# Mutating a minibinder against a whale shark plectin-like protein

The target is a plectin-like protein, possibly a single domain of it, from the whale shark, Rhincodon typus.

Target sequence: MEPENSSKRLYKDTAREAQQLEVFERWINYHLEKRQLSRRSVNVLQDLQDGEFFIIFLEALTGDLLPRITGLWFLLTFFTYWRRKWNLEIAFTYLEQQQINLGNISINEILSGNPDVILQLMGNLVAHYEVIIPEQGYSLKQQTVFI

Starting 79-residue binder: MSESEKELKRAYEKVKKEVEEAAENGDYEKIEKIFKKFDKELKKFRKDFADDDDGKKFANKLIYKFAKFLNKIDEKLRQ

Folding the sequences together gives this model.
Amino acid sequence: MEPENSSKRLYKDTAREAQQLEVFERWINYHLEKRQLSRRSVNVLQDLQDGEFFIIFLEALTGDLLPRITGLWFLLTFFTYWRRKWNLEIAFTYLEQQQINLGNISINEILSGNPDVILQLMGNLVAHYEVIIPEQGYSLKQQTVFI
Amino acid sequence: MSESEKELKRAYEKVKKEVEEAAENGDYEKIEKIFKKFDKELKKFRKDFADDDDGKKFANKLIYKFAKFLNKIDEKLRQ
């Protein structure tokens, strides 16, 4: 089986995916707002793919400080991939230290914008960091798995 | 410091010198080759020391230093 596109991944309910992404977007933005940060997620798939945004979100979520690559201006055209990759490595290293189950999620799958992988990652983060739902209707993953 | 940690540190110092030189010359293809080589060395180290907390901390510190280095290079080149 070749992972070509989402239609080959055992037929996915695109409406359900959109609902999950909206819940995760609201969850991310709640934590950013709670820390009085002006940055907002408007496209969770792109925003987590970015790496730098992911680190900013993890800082908001946990209160910890992480380094991030912010200034590869002269390398932008040629090294956007590497800037994102290195920042994702920092984020993943931090998550592993927090003993969060990353399963078989690879950085390359995040970088490609694979929605199934990004949704799995977000679900694992919600499961680890949220026991109490602060807003109505958010966290479809928690509602689905309910503990 | 273990011999593998010393080797990774030496590779990192070489990467810094080579990136600085290539960046000054605008040789972006050389920088990408340098990144690929360093990524391979770092990945091998992380695999070899996956169950070693001290080794993991060493690699994490190095990637953090690398991020700061890249930001300084970018800042320097924009001036």
């Amino acid at each position: 089986m070749e992972p070509e596109n989402s239609s080959k991944r055992l037929y996915k309910d695109t409406a359900r995916e959109a609902q999950q992404l909206e819940v995760f977007e609201r969850w991310i933005n709640y934590h950013l707002e709670k820390r009085q940060l002006s940055r907002r997620s408007v496209n969770v798939l792109q925003d987590l793919q970015d790496g730098e945004f992911f680190i900013i979100f993890l800082e908001a979520l946990t209160g910890d400080l992480l380094p991030r690559i912010t200034g590869l201006w002269f390398l932008l055209t040629f090294f956007t991939y590497w800037r994102r990759k290195w920042n994702l490595e920092i984020a993943f290293t931090y998550l592993e230290q927090q003993q969060i189950n990353l399963g078989n999620i690879s950085i390359n799958e995040i970088l490609s914008g694979n929605p199934d992988v990004i949704l799995q990652l977000m679900g694992n983060l919600v499961a680890h960091y949220e026991v109490i739902i602060p807003e109505q209707g958010y966290s479809l993953k928690q509602q689905t798995v309910f503990i | 410091m273990s011999e593998s940690e010393k080797e990774l540190k030496r590779a990192y110092e070489k990467v810094k010198k080579e990136v600085e030189e290539a960046a000054e010359n605008g040789d972006y293809e050389k920088i990408e080759k340098i990144f690929k080589k360093f990524d391979k060395e770092l990945k091998k180290f992380r695999k070899d020391f996956a169950d070693d907390d001290d080794g993991k901390k060493f690699a994490n510190k190095l990637i953090y230093k690398f991020a700061k280095f890249l930001n300084k290079i970018d800042e320097k080149l924009r001036q």

The site combines a helical face rich in aromatic residues, including target Phe79, Trp82 and Trp86, with a neighbouring stretch around target Pro67 to Gly71. The binder meets it with its second and third helices.

All structures here are computed, and every verdict on binding comes from a prediction about the interface rather than a measurement. Each step mutates the parent sequence, meaning the best binder so far.

## Step 1: F38H + L77K

Problem: What happens with histidine at binder position 38 in helix 2 and lysine at 77 in helix 3?

Solution: Computed binding goes down sharply, and no reliable complex emerges. In the parent, Phe38 lies against target Trp86 and Leu77 grazes target Phe74. Both replacements are more polar, which may suit these aromatic neighbours poorly.

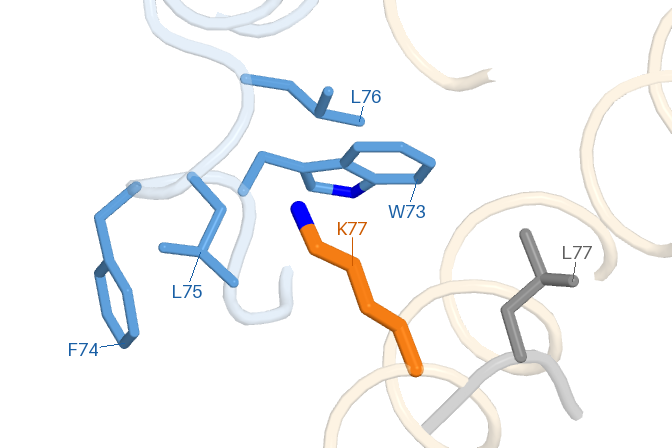
L77K near target Trp73, Phe74, Leu75 and Leu76, with the old side chain gray, the new one orange and target residues blue. Throughout, dashed lines are the polar contacts of just the one model drawn; the description keeps to bonds found in a majority of the models.

## Step 2: E32G + F35Y

Problem: How do glycine and tyrosine fare at these helix 2 positions?

Solution: The variant ranks lower. Binder Glu32 and Phe35 both rest on target Trp82 in the parent. Gly32 only brushes target Phe78 and Phe79, while Tyr35 keeps Phe79 alone. Uncovering Trp82 is a plausible cost, and glycine may also loosen the helix.

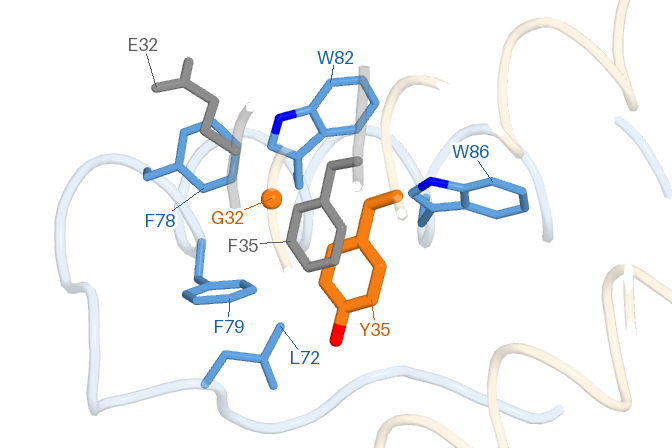
F35Y + E32G beside target Phe78, Phe79, Trp82 and Trp86.

## Step 3: F35R + L77I

Problem: What follows from arginine at binder position 35 and isoleucine at 77?

Solution: The modelled interaction gets much weaker, with no dependable pose. Arginine puts a charge where Phe35 meets target Phe79 and Trp82. That seems more disruptive than exchanging Leu77 for its isomer, although the effects are not separated.

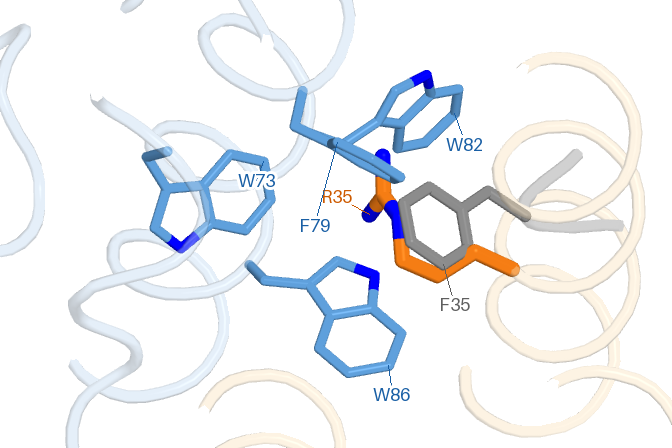
F35R among target Trp73, Phe79, Trp82 and Trp86.

## Step 4: I31Y + L70V

Problem: How does the binder respond to a larger residue in helix 2 and a smaller one in helix 3?

Solution: Computed binding goes down. Ile31 touches target Phe79, but Tyr31 finds no lasting partner. Val70 meets Phe79 while giving up Leu70's contacts with target Ile69 and Leu72. A new hydrogen bond from binder Asp39 to target Trp86 apparently cannot offset the lost packing.

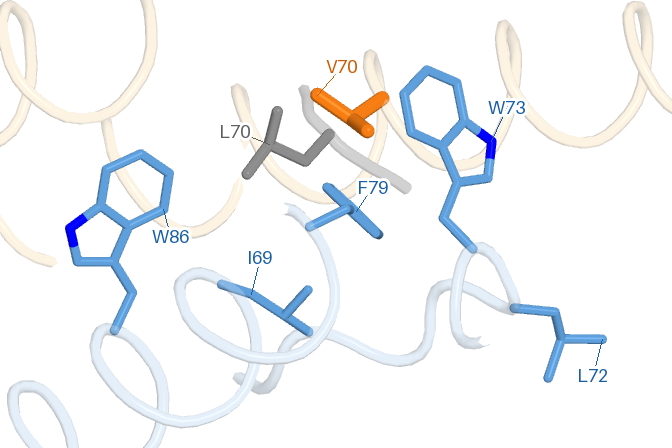
L70V with target Ile69, Leu72, Phe79 and Trp86.

## Step 5: E32M + F38P

Problem: What do methionine and proline do in binder helix 2?

Solution: This pair ranks far lower and cannot be placed confidently on the target. The parent's Glu32 covers target Trp82, and its Phe38 covers target Trp86. Proline removes a ring and interrupts helical hydrogen bonding, making it the likelier cause.

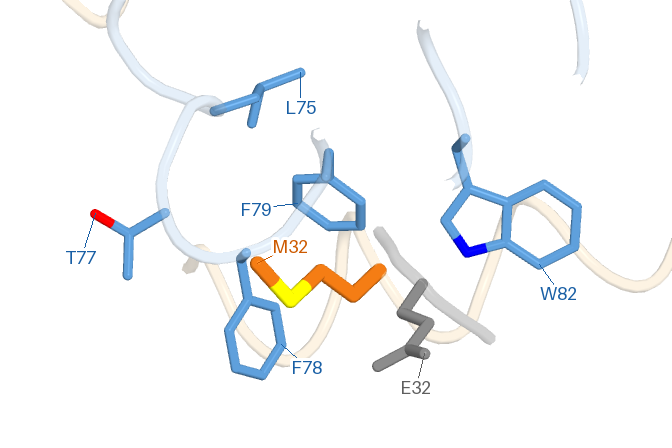
E32M, laid onto the parent's pose, near target Phe78, Phe79 and Trp82.

## Step 6: I63Y + F66I

Problem: What if an aliphatic and an aromatic position in binder helix 3 trade character?

Solution: Computed binding drops steeply, leaving the pose uncertain. Ile63 and Phe66 both contact target Trp86 in the parent, and Ile63 also reaches target Ile90. The shape of each side chain probably matters here, beyond its hydrophobicity.

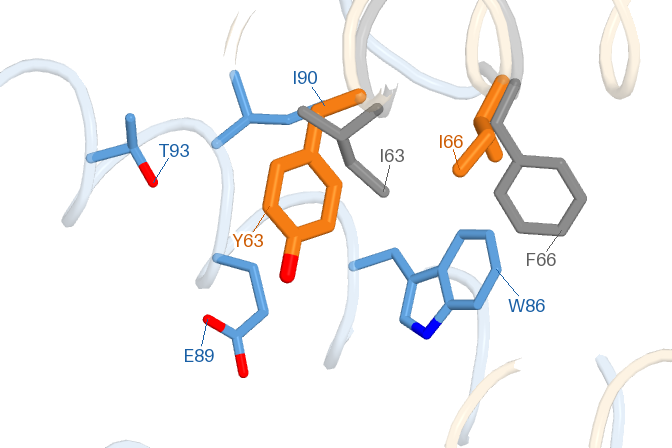
I63Y + F66I facing target Trp86, Glu89, Ile90 and Thr93.

## Step 7: F35V + K36I

Problem: What is the effect of adjacent beta-branched residues in binder helix 2?

Solution: The modelled interaction becomes far weaker. Ile36 retains Lys36's contact with target Trp82, but Val35 touches target Trp86 in place of Phe79 and Trp82. Valine seems too small to span those rings, and both new residues favor helices less.

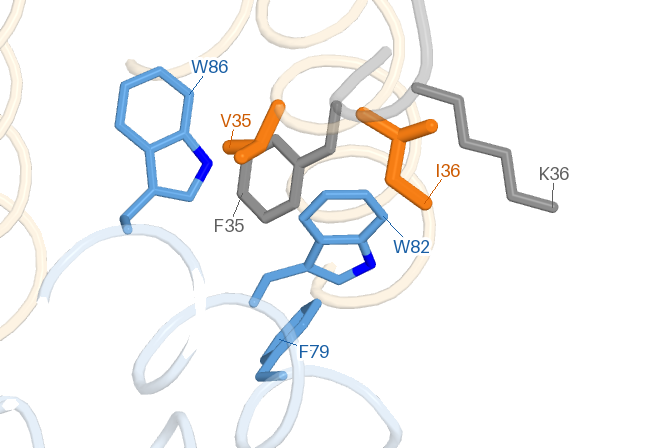
F35V + K36I against target Phe79, Trp82 and Trp86.

## Step 8: E32K + L70F

Problem: How does a charge reversal at binder position 32 combine with a ring at 70?

Solution: The design ranks much lower. Lys32 lies on target Phe78 and Phe79, leaving Glu32's partner, Trp82. Phe70 keeps Leu70's contacts with target Ile69 and Leu72, but nearby binder Ala67 loses Ile69, perhaps because the larger ring shifts helix 3.

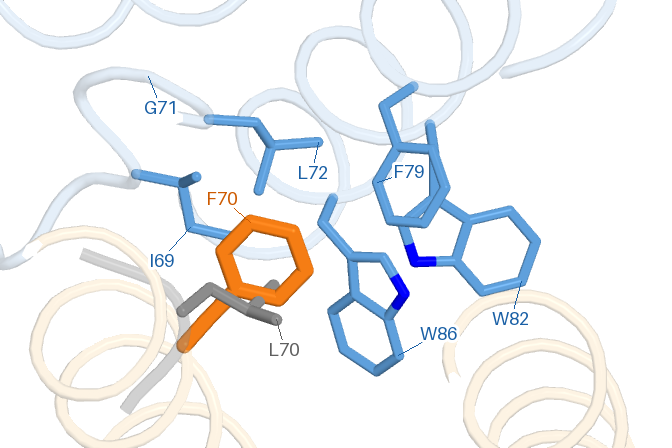
L70F amid target Ile69, Leu72, Phe79 and Trp82.

## Step 9: F35L + F49N

Problem: What comes of replacing two phenylalanines in binder helix 2?

Solution: Computed binding goes down. Leu35 still reaches target Phe79 and Trp82, and position 49 has no persistent target contact before or after. Farther away, binder Asp74 loses target Gly71 and binder Arg78 loses target Phe74. Leucine may fit less fully, or Asn49 may disturb the binder's own fold.

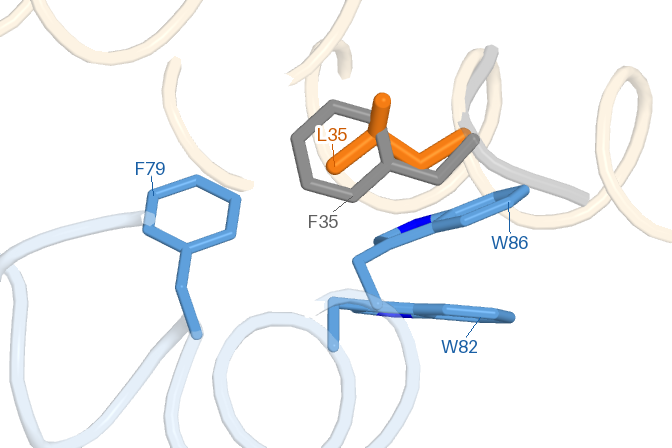
F35L next to target Phe79, Trp82 and Trp86.

## Step 10: F35Y + N71Q

Problem: What results from adding a hydroxyl at binder position 35 and lengthening the amide at 71?

Solution: A much weaker interaction is modelled, without a trustworthy pose. The parent's Asn71, in helix 3, hydrogen-bonds to the backbone of target Arg68, Thr70 and Gly71, and glutamine may overshoot that geometry. Tyr35 costs less in step 2, which points toward Gln71 without isolating it.

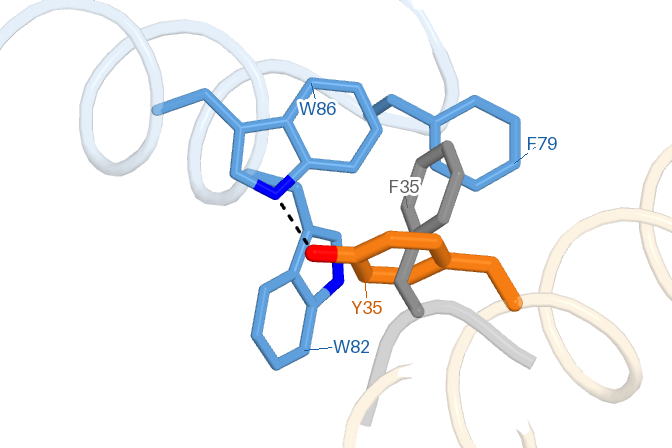
F35Y beside target Phe79, Trp82 and Trp86.

## Step 11: Y28F + F35L

Problem: How does the binder fare without the hydroxyl at position 28, in helix 2, and the ring at 35?

Solution: It ranks lower. Phe28 keeps Tyr28's contacts with target Phe78 and Phe79, trading target Leu75 for Trp73. Leu35 holds target Trp82 but loses Phe79, the more evident gap in the packing.

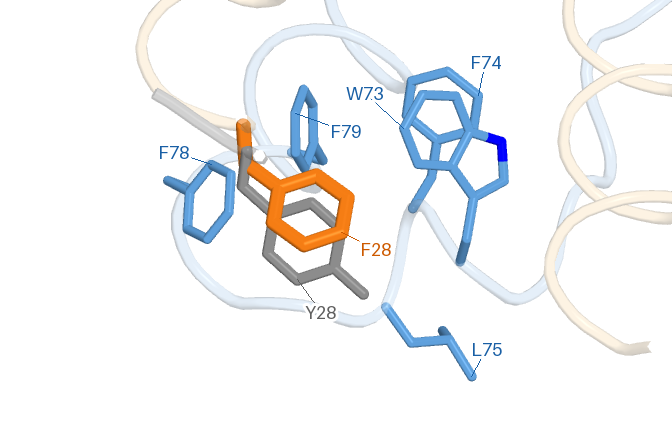
Y28F with target Trp73, Phe74, Leu75, Phe78 and Phe79.

## Step 12: F35L + R78N

Problem: What happens when Leu35 accompanies a shorter side chain at the end of binder helix 3?

Solution: The modelled interaction gets weaker. Leu35 touches target Phe79 and Trp86 but misses Trp82, and Asn78 only skims target Phe74, on which Arg78 rests. Leucine's changing partners across variants suggest a looser fit than phenylalanine's.

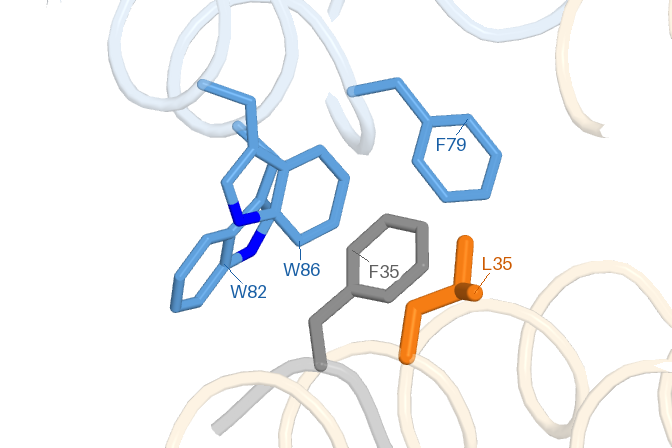
F35L near target Phe79, Trp82 and Trp86.

## Step 13: R46F + F66Y

Problem: What do phenylalanine at binder position 46, in helix 2, and tyrosine at 66 bring?

Solution: Computed binding falls a long way, and no convincing pose remains. Arg46 lightly touches target Glu89 and Thr93, so phenylalanine removes a positive charge near an acid. Tyr66 adds a hydroxyl where Phe66 meets target Trp86. Either could be responsible.

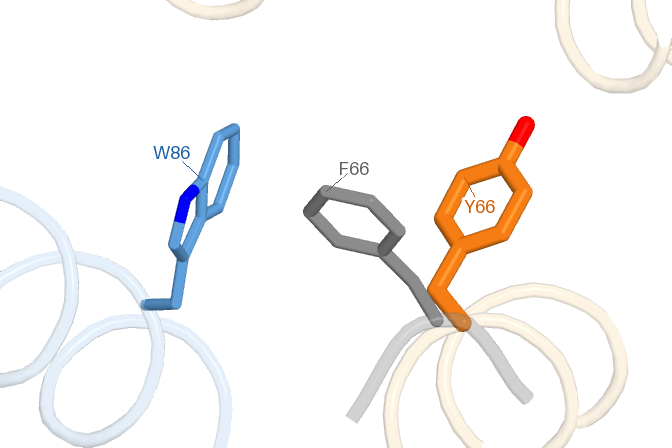
F66Y, laid onto the parent's pose, beside target Trp86.

## Step 14: F38W + K56M

Problem: How does a larger ring at binder position 38 combine with methionine at 56, in helix 3?

Solution: Computed binding goes up, and this variant becomes the parent sequence. Trp38 keeps Phe38's contact with target Trp86, plausibly over a broader surface. Neither Lys56 nor Met56 holds a steady target contact, though an indirect contribution is possible. Binder Lys68 gains target Pro67, while binder Ile63 leaves Trp86 and binder Arg78 leaves target Phe74.

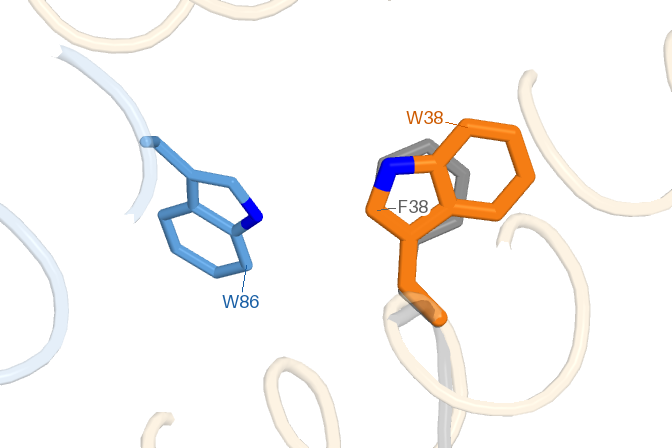
F38W beside target Trp86.

## Step 15: F35L + I63V

Problem: What if both binder side chains become smaller in the new parent sequence?

Solution: The variant ranks far lower. Phe35 now spans target Phe79, Trp82 and Trp86, and Leu35 loses Trp86. Val63 keeps Ile63's contact with target Ile90 and adds Glu89. Other contacts also appear, so the contacts do not explain the size of the drop.

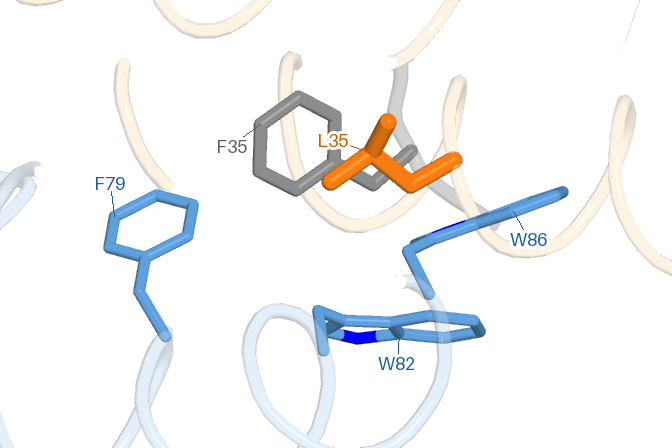
F35L with target Phe79, Trp82 and Trp86.

## Step 16: Y28F + K36E

Problem: What follows from removing the hydroxyl at binder position 28 and reversing the charge at 36?

Solution: Computed binding stays about level, and the parent sequence is retained. Phe28 preserves contact with target Phe78 and Phe79, exchanging Phe74 for Trp73. Glu36 rests on target Trp82 as Lys36 does. Neither the hydroxyl nor the positive charge appears essential, which also points toward Leu35 as the cost in step 11.

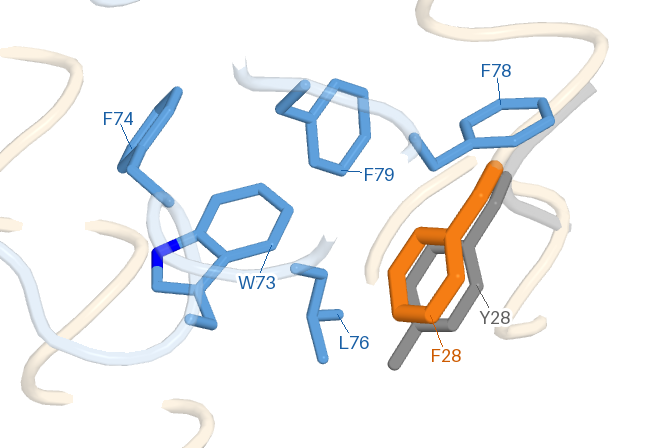
Y28F among target Trp73, Phe74, Phe78 and Phe79.

## Step 17: W38F + D39H

Problem: What happens when binder position 38 returns to phenylalanine and its neighbour becomes histidine?

Solution: The modelled interaction gets much weaker. Phe38 still meets target Trp86, with a smaller ring. His39 touches target Trp82 and Trp86 but loses Asp39's salt bridge to target Lys85. That bridge may be worth more than escaping the like charge of target Glu89, although the reversion could also contribute.

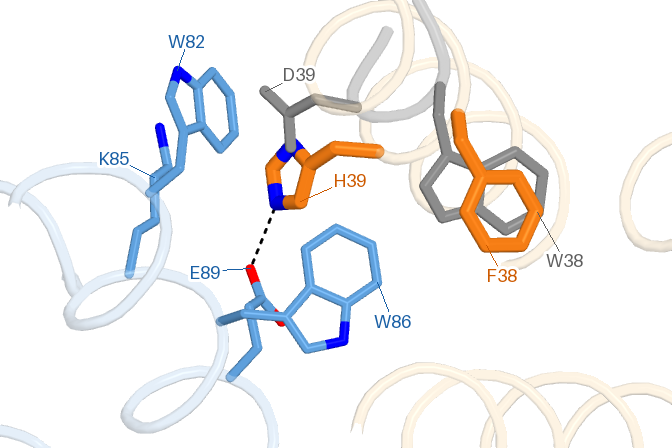
D39H + W38F facing target Trp82, Lys85, Trp86 and Glu89.

## Step 18: R46K + N60H

Problem: What do lysine in binder helix 2 and histidine in helix 3 change?

Solution: The design ranks higher, and both mutations are kept. In this parent, Arg46 forms a salt bridge with target Glu96, whereas Lys46 pairs with both Glu89 and Glu96. His60 retains Asn60's contact with target Thr93, adds target Gln97 and hydrogen-bonds to Glu96. Binder Glu32 also gains a hydrogen bond to target Trp82. The richer polar network probably helps, though neither mutation is tested alone.

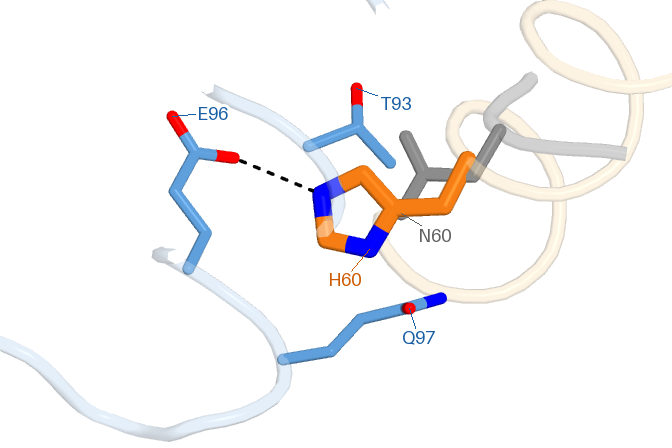
N60H with target Thr93, Glu96 and Gln97.

## The resulting design

The best design carries F38W + R46K + K56M + N60H. It ranks far higher than the starting binder, and its interface is predicted with confidence.

Final sequence: MSESEKELKRAYEKVKKEVEEAAENGDYEKIEKIFKKWDKELKKFKKDFADDDDGMKFAHKLIYKFAKFLNKIDEKLRQ

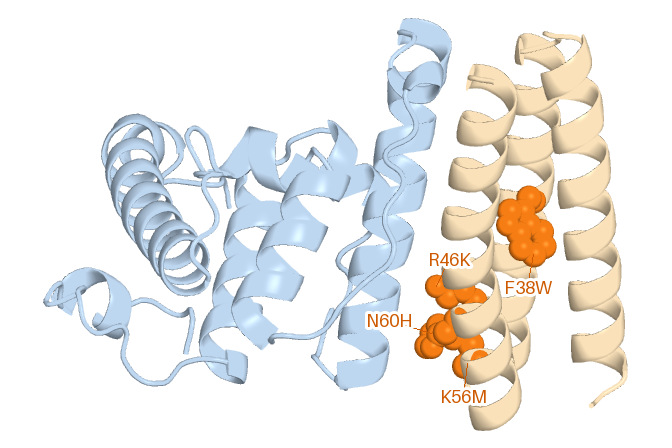
The whole final complex, with the target pale blue, the binder pale orange and side chains that differ from the start as orange spheres.

## What this target wants from a binder

The predictions favor broad aromatic side chains against the target's rings. Binder Phe35 is central, reaching target Phe74, Phe79, Trp82 and Trp86, while binder Trp38 and Phe66 also cover Trp86. Binder position 28 accepts tyrosine or phenylalanine beside target Phe78 and Phe79. Aliphatic residues complete the fit: binder Ile31 on target Phe79, Ile63 on target Ile90 and Leu70 on target Ile69.

Around this core, the models favor well-matched polar groups. Binder Glu32 hydrogen-bonds to target Trp82, and binder Asn71 to the target's loop backbone. An acid at binder position 39 pairs with target Lys85, lysine at 46 with target Glu89 and Glu96, and histidine at 60 with Glu96.

The predictions disfavor smaller, polar or charged replacements for binder Phe35, histidine or proline at 38, reshaping positions 31, 63, 66 and 70, replacing the acids at 32 and 39, removing the charge at 46, and lengthening Asn71. Because every step pairs its mutations, these preferences remain inferences, best supported at position 35, where every variant tried ranks lower.